Side-chain recognition between a nanobody and a YopX domain protein

The target is a YopX protein domain-containing protein from Bacteroidales: MRRIAAHYIFWRQLYRMHYVELSDDHRLHGVFPLDGEIAGTEFYDGMLVVVVEGFNETNKLNGLNELNIEGSGVTNDVAIGDVVQLYRVHNGSSHQLF

The starting binder is a 120-residue nanobody: QVQLQESGGGLVQAGGSLRLSCAASGSISDDGDMGWYRQAPGKQRELVAHSVNDRMTFYADSVKGRFTISRDNAKNTVYLQMNSLKPEDTAVYYCNAVYLISLFDLNSYWGQGTQVTVSS

Folding the sequences together gives this model.
């Protein structure tokens, strides 16, 4: 079980100061508010975007700037229990983190 | 661009107080999020306190009731009032400012850090 925090999480909507909880096999358990000291939580400044496994960033300019993630619906089909990838958006660029 | 300068760190006895300041060069709007983070030797950087839109604040459990974040937008400055200090609070404290101009246009800035040392 892994908890990854950031200034923003985007999964279906924008969450401020939350963490993503992933199983060891990278399945989404949920997005939860940072409400205290959480053992084993990693913090990344910027935004983490929750996408389905196999999201193809090859055809996109460093992933997400040229996709309107909100308008693209790319996170809308991501459900609890799905295998996911996390993309970090930071200072004008994006890259797959996990 | 934005540059952040921390000050107010130092050596203090357990039970004492310090006030950290973070002055920003450049224009910081009221809708930017600002916070304080700390890193002790050999540990990962951790959240201390974070202010969202001057209305919502988030505190690590280890500092709740002892630390208070505040902001003076006229001076482009964020503060951390630290009371009832413990040796466990010893760390380098970093100021952070985050601007989300649009969903994909995020800028995050960090200061150089200020050392806080709490002796028993």
């Amino acid at each position: 079980m892994r908890r990854i925090a950031a200034h923003y999480i985007f999964w279906r909507q924008l969450y401020r100061m939350h963490y993503v909880e992933l199983s060891d096999d990278h399945r989404l358990h949920g997005v939860f508010p940072l409400d205290g000291e959480i053992a084993g939580t990693e913090f990344y400044d910027g935004m983490l975007v929750v996408v389905v496994e196999g999201f193809n960033e090859t055809n996109k300019l460093n992933g997400l700037n040229e996709l309107n993630i909100e308008g693209s619906g790319v996170t809308n089909d991501v459900a609890i229990g799905d295998v996911v990838q996390l993309y970090r958006v930071h200072n004008g660029s994006s890259h797959q983190l996990f | 661009q934005v540059q952040l300068q921390e000050s107010g760190g130092g050596l203090v006895q357990a039970g004492g107080s310090l006030r950290l300041s973070c002055a920003a060069s450049g224009s910081i709007s009221d809708d930017g999020d600002m916070g304080w983070y700390r890193q002790a030797p050999g540990k990962q950087r951790e959240l201390v306190a974070h202010s969202v839109n001057d209305r919502m604040t988030f505190y690590a459990d280890s500092v709740k009731g002892r630390f208070t974040i505040s902001r003076d937008n006229a001076k482009n400055t964020v503060y951390l009032q630290m009371n009832s200090l413990k040796p466990e609070d010893t760390a380098v404290y970093y100021c952070n400012a985050v601007y989300l101009i649009s969903l994909f246009d995020l800028n995050s800035y960090w200061g150089q850090g200020t050392q806080v040392t709490v002796s028993s």

Residues are numbered sequentially along each chain, not by an antibody scheme. The target site spans strands bearing Tyr8, Phe10, Leu14, Arg16 and Met47, a helix bearing Leu64, and loops bearing His7, Met17, Leu34 to Ile38, Asp45 and Asn91. The binder's CDR3 covers the hydrophobic patch around Tyr8, Phe10 and Met47, while CDR1 and CDR2 face Arg16 and Met17. All structures and binding effects here are model predictions, and experiments might show otherwise.

Each round mutates the working design, the best binder so far, and is judged against it.

The first round, Ser108→Thr, is a predicted step backward in binding. This CDR3 serine hydrogen-bonds to target Asp45 and, through backbone, to Asn91; with threonine, no reliable pose emerges. The hydroxyl survives, so the added methyl may crowd a tight polar site. Serine stays.

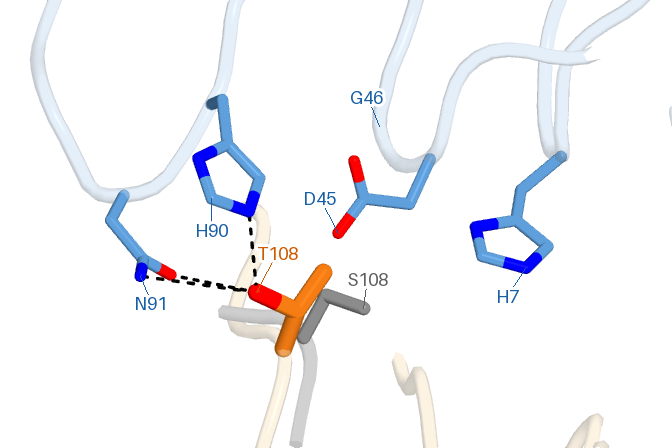
Ser108→Thr near target Asp45 and Asn91, with the old side chain gray, the new one orange and target residues blue. These views use one predicted model apiece and draw its polar contacts as dashes; only those that persist from model to model count as bonds in the text.

The Phe104→Tyr variant is expected to be less able to bind. The CDR3 phenylalanine lies against target Leu64, Leu67, Asn68 and Ile69, whereas the variant cannot be placed with confidence. Burying a hydroxyl among mostly nonpolar groups is plausibly costly, and phenylalanine is retained.

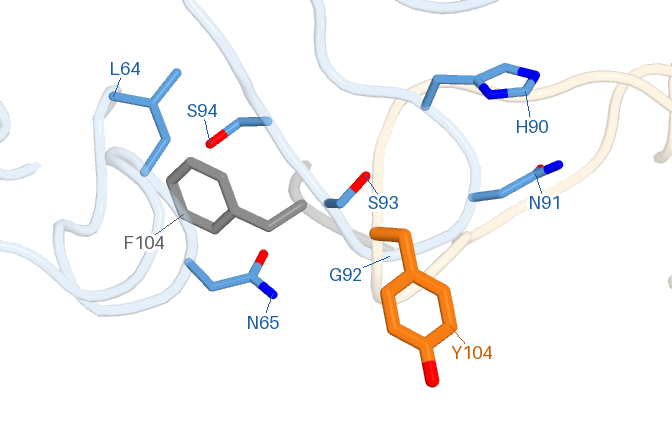
Phe104→Tyr, laid onto the earlier design's pose, near target Leu64 and Asn65.

Leu106→Val, also in CDR3, is computed to stabilize binding. Valine keeps leucine's contacts with target Tyr8 and Gly46 and its backbone-to-backbone hydrogen bond with Asn91, but leaves Met47. Elsewhere, binder His50 and Ser108 gain packing against target His7 and Asp45, while two framework contacts lapse. A compact, β-branched residue may suit this extended backbone pairing. Val106 enters the working design.

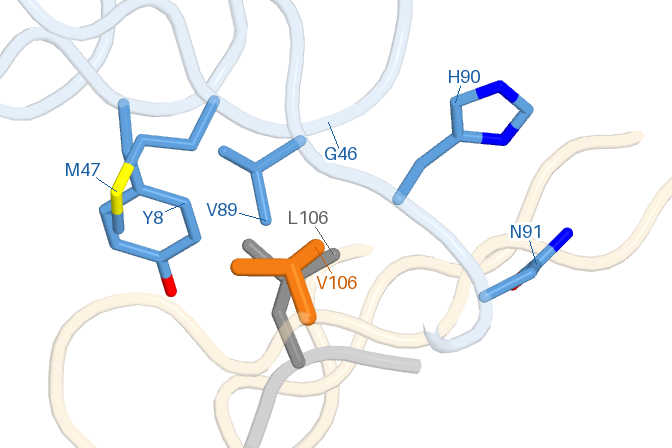
Leu106→Val among target Tyr8, Gly46, Met47 and Asn91.

For Leu100→Phe, the predicted effect on affinity is detrimental. The CDR3 leucine rests on target Tyr8, and the ring that replaces it leaves the pose uncertain, perhaps because it is too bulky for the space. Leucine remains.

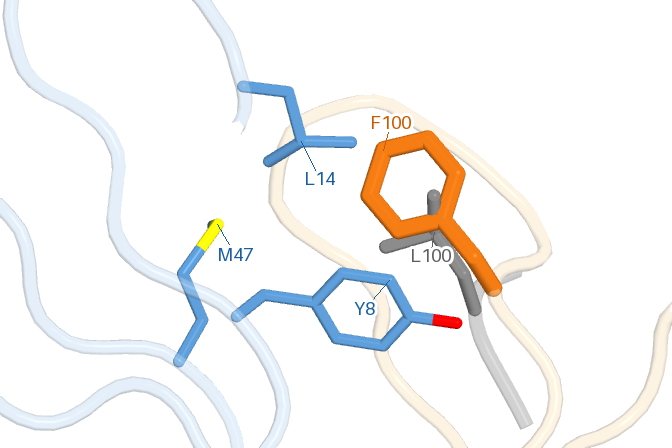
Leu100→Phe near target Tyr8, Leu14 and Met47.

The next round pairs Val52→Ile with Phe58→Tyr in CDR2, and the modelled effect on binding is neutral. Ile52 adds target Met17 to valine's contact with Arg16. Tyr58 keeps target Met17 and Leu34 and reaches Gly36 and Ile38, while binder His50 gains a hydrogen bond to target His7. More contact does not necessarily help, and neither mutation is kept.

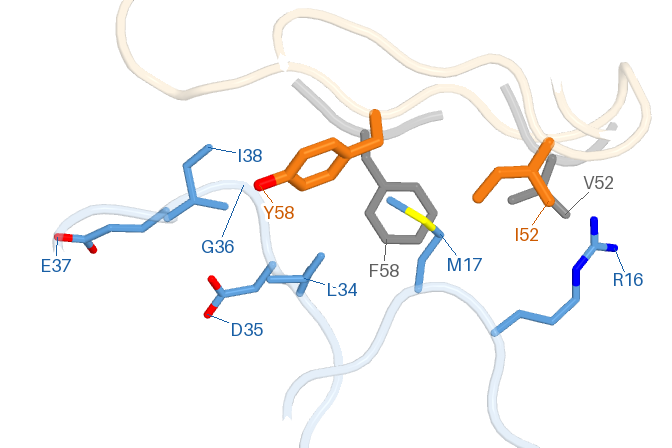
Val52→Ile and Phe58→Tyr near target Arg16, Met17, Leu34, Gly36 and Ile38.

Together, Val98→Thr and Phe104→Trp in CDR3 are a predicted setback for binding. In the working design, Val98 touches target His7 and Tyr8, and Phe104 now nestles among Phe10, Met47, Val49, Leu64 and Asn65. The variant has no dependable pose. Added polarity at 98 or added bulk at 104 could be responsible, and both are dropped.

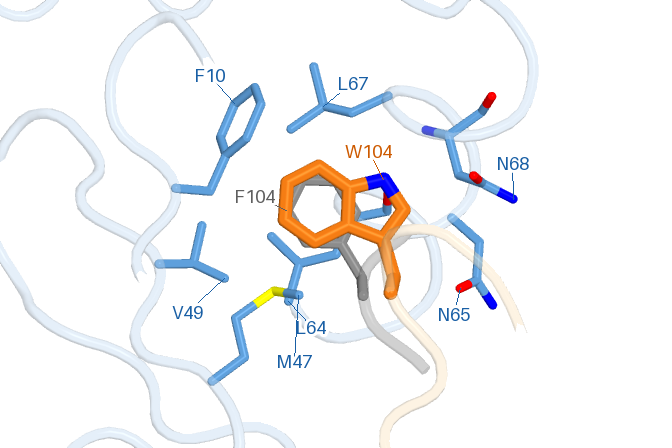
Phe104→Trp near target Phe10, Met47, Val49 and Leu64.

Asp33→Arg is expected to leave the binder far less able to bind. The CDR1 aspartate hydrogen-bonds to target Tyr8 and forms a salt bridge with Arg16. Arginine yields no trustworthy pose, probably because it sets one positive charge against another. Aspartate stays.

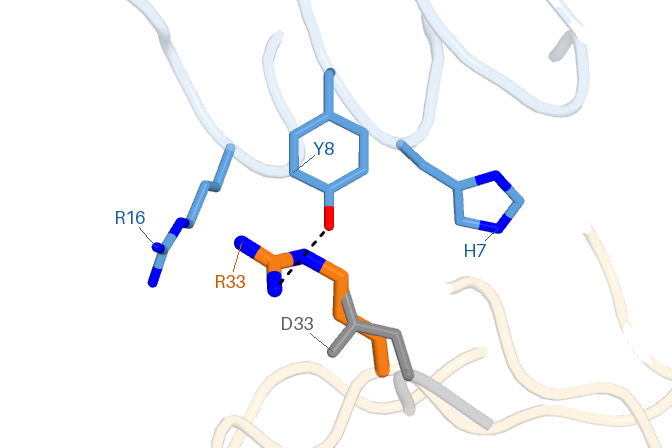
Asp33→Arg near target His7, Tyr8 and Arg16.

Val106→Ser is computed to be strongly destabilizing. Valine sits against target Tyr8 and Gly46 while pairing its backbone with Asn91, and serine leaves the complex poorly defined. Serine could in principle make the same backbone bond, so the nonpolar side chain appears to matter. Valine is retained.

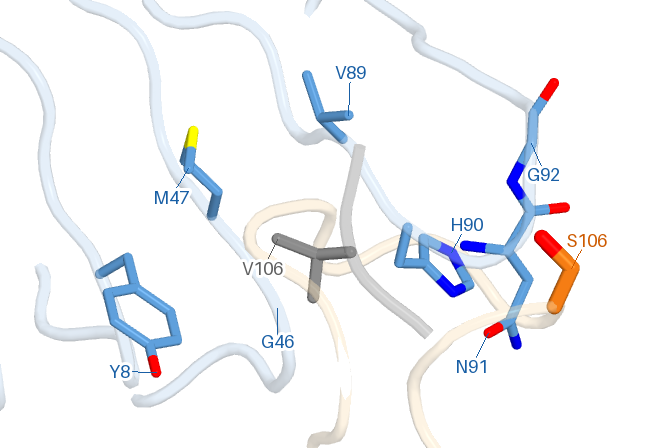
Val106→Ser, laid onto the earlier design's pose, near target Tyr8, Gly46 and Asn91.

For Asp31→Ile with Asn107→Trp, the expected effect on affinity is beneficial. Position 31 in CDR1 makes no lasting target contact with either residue. In CDR3, Asn107 only grazes target Asn91 and Gly92, whereas tryptophan lies against both. This round alone cannot apportion the credit, and both mutations are carried forward.

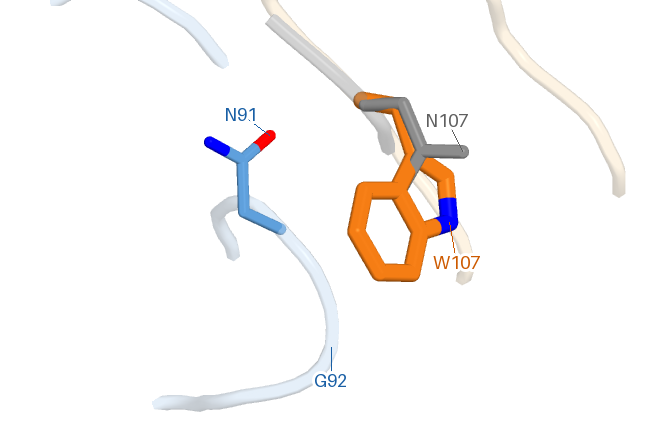
Asn107→Trp beside target Asn91 and Gly92.

The effect of Asn53→Lys with Phe58→Tyr is predicted to be neutral. Asn53 in CDR2 only brushes target Arg16, and lysine finds no consistent partner. Tyrosine at 58 keeps target Leu34 and trades Gly36 for Met17, while binder His50 loses target His7. These shifts seem to matter little, and the working design stands.

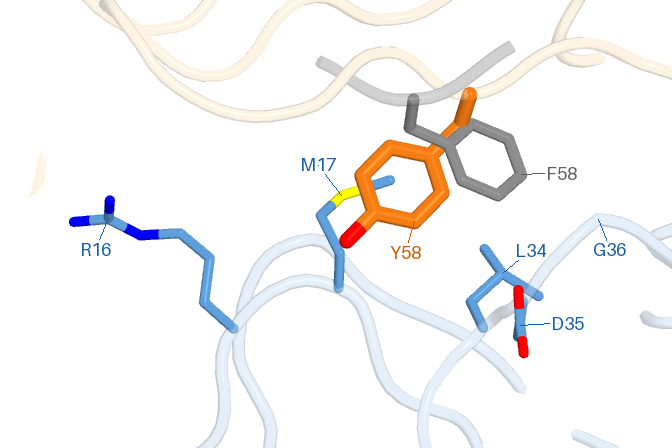
Phe58→Tyr near target Met17, Leu34 and Gly36.

Leu100→Ala is a large step backward in predicted binding. Alanine still touches target Tyr8, as leucine does, so the contact partners alone do not explain the loss. A lone methyl presumably buries much less surface. Leucine stays.

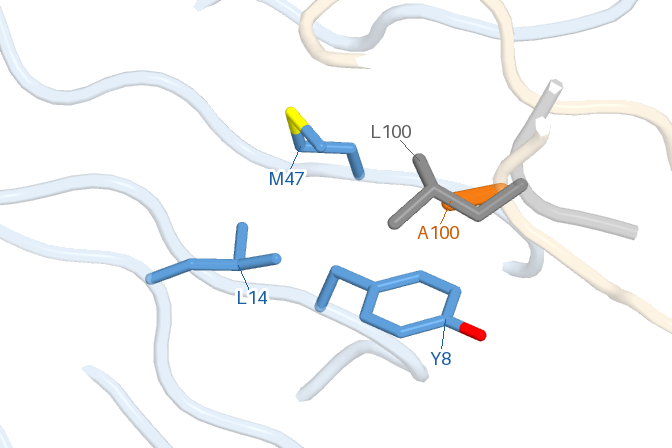
Leu100→Ala near target Tyr8, Leu14 and Met47.

The Trp107→Asn variant is expected to bind less well. Packing against target Asn91 and Gly92 dwindles to a glancing touch, and binder Phe58 loses target Gly36. Because Ile31 is still present, this reversal isolates a contribution from tryptophan, whose flat ring may suit the exposed backbone of a glycine-containing loop. Trp107 is kept.

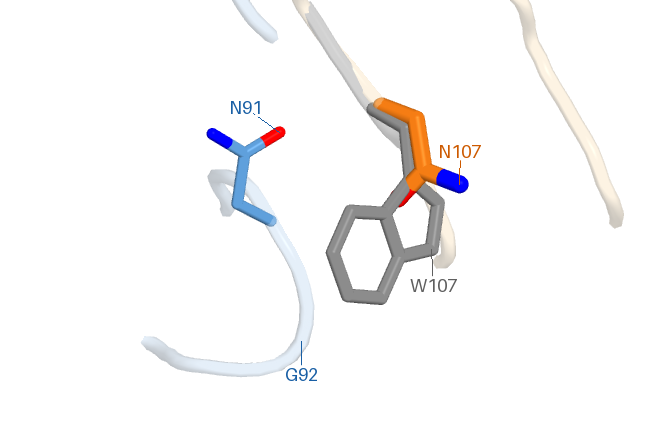
Trp107→Asn beside target Asn91 and Gly92.

Phe58→Gln is computed to be neutral for binding. Ring contacts with target Leu34 and Gly36 give way to a hydrogen bond with the Leu34 backbone. Binder Leu47 regains target Met17, while His50 loses target His7. A polar bond can apparently stand in for packing here, but without a gain, phenylalanine remains.

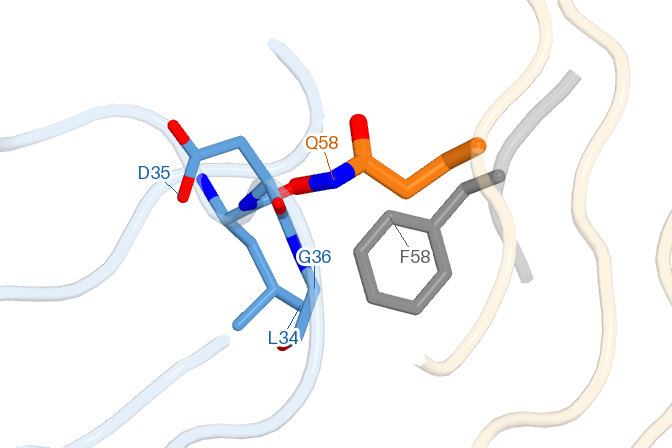
Phe58→Gln near target Leu34, Asp35 and Gly36.

For Val106→Gln with Ser108→Gly, the predicted effect on affinity is severely detrimental. Val106 contacts target Tyr8, Gly46 and Met47, Ser108 hydrogen-bonds to Asp45, and both make backbone bonds with Asn91. No convincing pose survives the exchange. Nonpolar packing and a hydroxyl are sacrificed at once, so neither can be singled out, and both mutations are discarded.

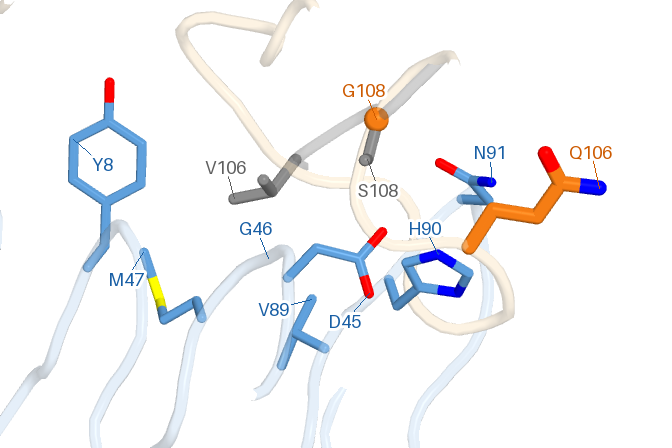
Val106→Gln and Ser108→Gly, laid onto the earlier design's pose, near target Tyr8, Asp45 and Asn91.

The modelled effect of Val52→Phe on binding is positive. Valine scarcely reaches target Arg16 and Met17, while phenylalanine presses against both. The salt bridge to Arg16 passes from binder Asp33 to Asp54, binder Asp61 gains a backbone bond with target Gly36, and His50 loses target Met17. Isoleucine reached the same two residues without benefit in its paired round, so the ring may be what counts, as aromatics associate well with arginine and methionine. Phe52 joins the working design.

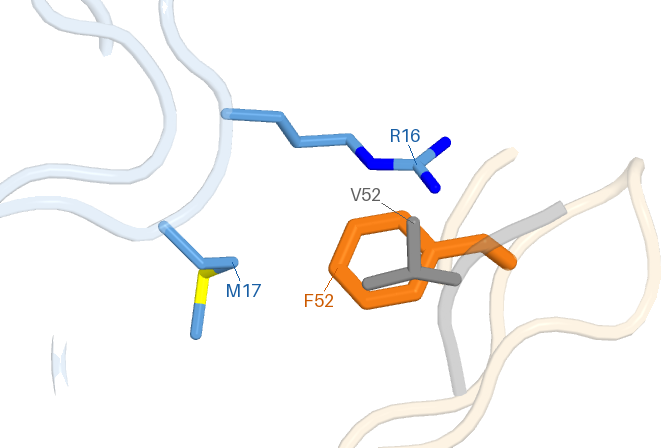
Val52→Phe against target Arg16 and Met17.

Asp30→Ser is neither a gain nor a loss in predicted binding. Neither residue holds a contact with the target from this CDR1 position, which probably explains the indifference. Aspartate stays.

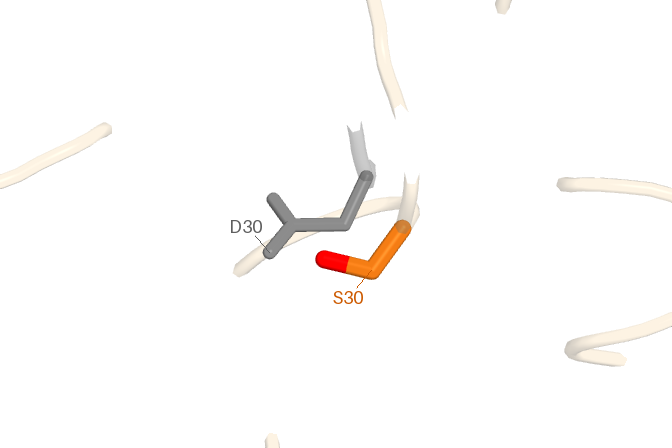
Asp30→Ser, with no target residue close enough to be drawn.

Leu100→Val is expected to weaken binding. Contact with target Tyr8 persists, but the side chain is shorter. With phenylalanine and alanine also disfavored, the site seems to select for leucine's size and shape, and leucine is retained.

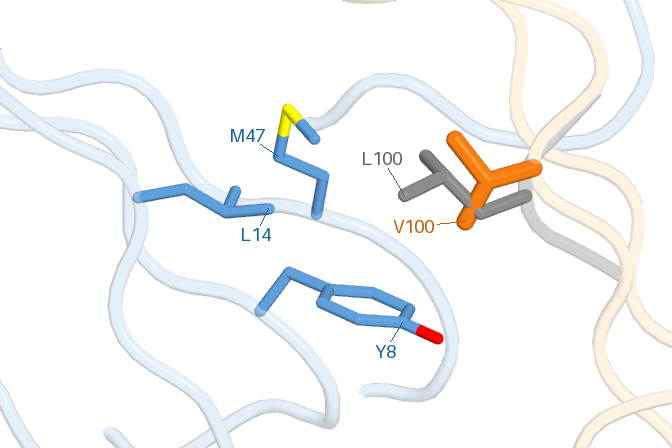
Leu100→Val near target Tyr8, Leu14 and Met47.

Phe58→Leu with Tyr99→Leu is computed to destabilize binding. Leu58 keeps target Leu34 and Asp35 and adds Met17, while CDR3 position 99 has no stable target contact before or after. Binder His50 loses target His7, and binder Asp61 loses its bond to the target Glu37 backbone. Since position 58 tolerates other replacements, Tyr99 may support the loop, but the cause is unresolved. Neither mutation is adopted.

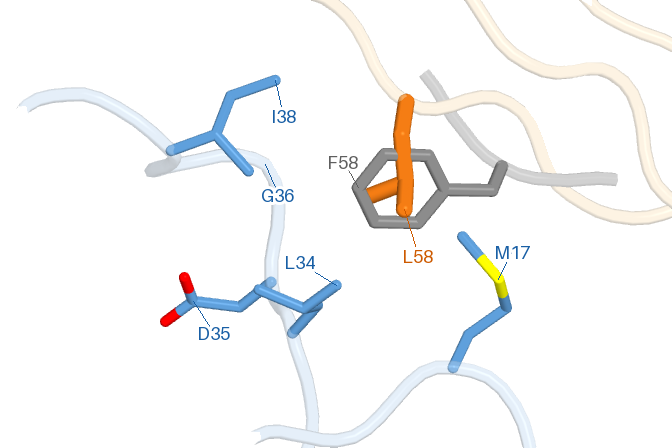
Phe58→Leu near target Met17, Leu34 and Asp35.

The best design overall carries Asp31→Ile, Val52→Phe, Leu106→Val and Asn107→Trp. It has a confidently modelled interface and is predicted to bind far better than the starting nanobody.

Its sequence is: QVQLQESGGGLVQAGGSLRLSCAASGSISDIGDMGWYRQAPGKQRELVAHSFNDRMTFYADSVKGRFTISRDNAKNTVYLQMNSLKPEDTAVYYCNAVYLISLFDVWSYWGQGTQVTVSS

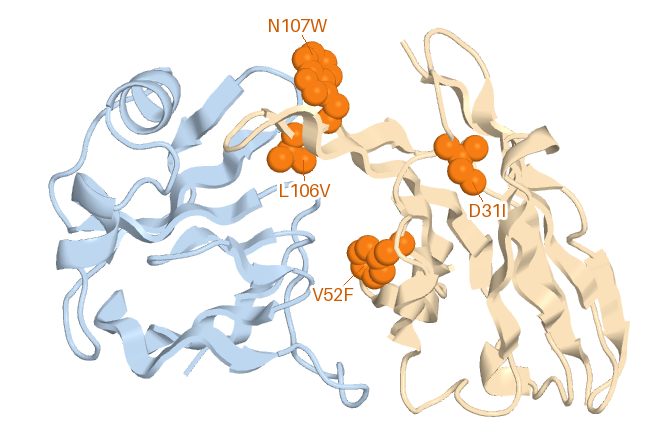
The whole final complex, with the target pale blue, the binder pale orange and side chains that differ from the start as orange spheres.

The predictions favor a binder whose CDR3 fits the hydrophobic patch closely: Leu100 on target Tyr8, Phe104 among target Phe10, Met47, Val49 and Leu64, and a compact, nonpolar Val106 pairing its backbone with target Asn91. Beside these, they favor a broad Trp107 over target Asn91 and Gly92 and a small Ser108 bonding to target Asp45. Target Arg16 is best met by an aromatic at binder position 52 and a nearby carboxylate. Binder Tyr37, Asn96 and Trp110 supply further hydrogen bonds to target His7 and Asp45, though these go untested.

Binder positions 30, 53 and 58 appear more forgiving, and Ile31 has no demonstrated role. The predictions argue against positive charge at binder position 33, polar groups at 104 or 106, extra bulk at 108, and side chains either larger or smaller than leucine at 100.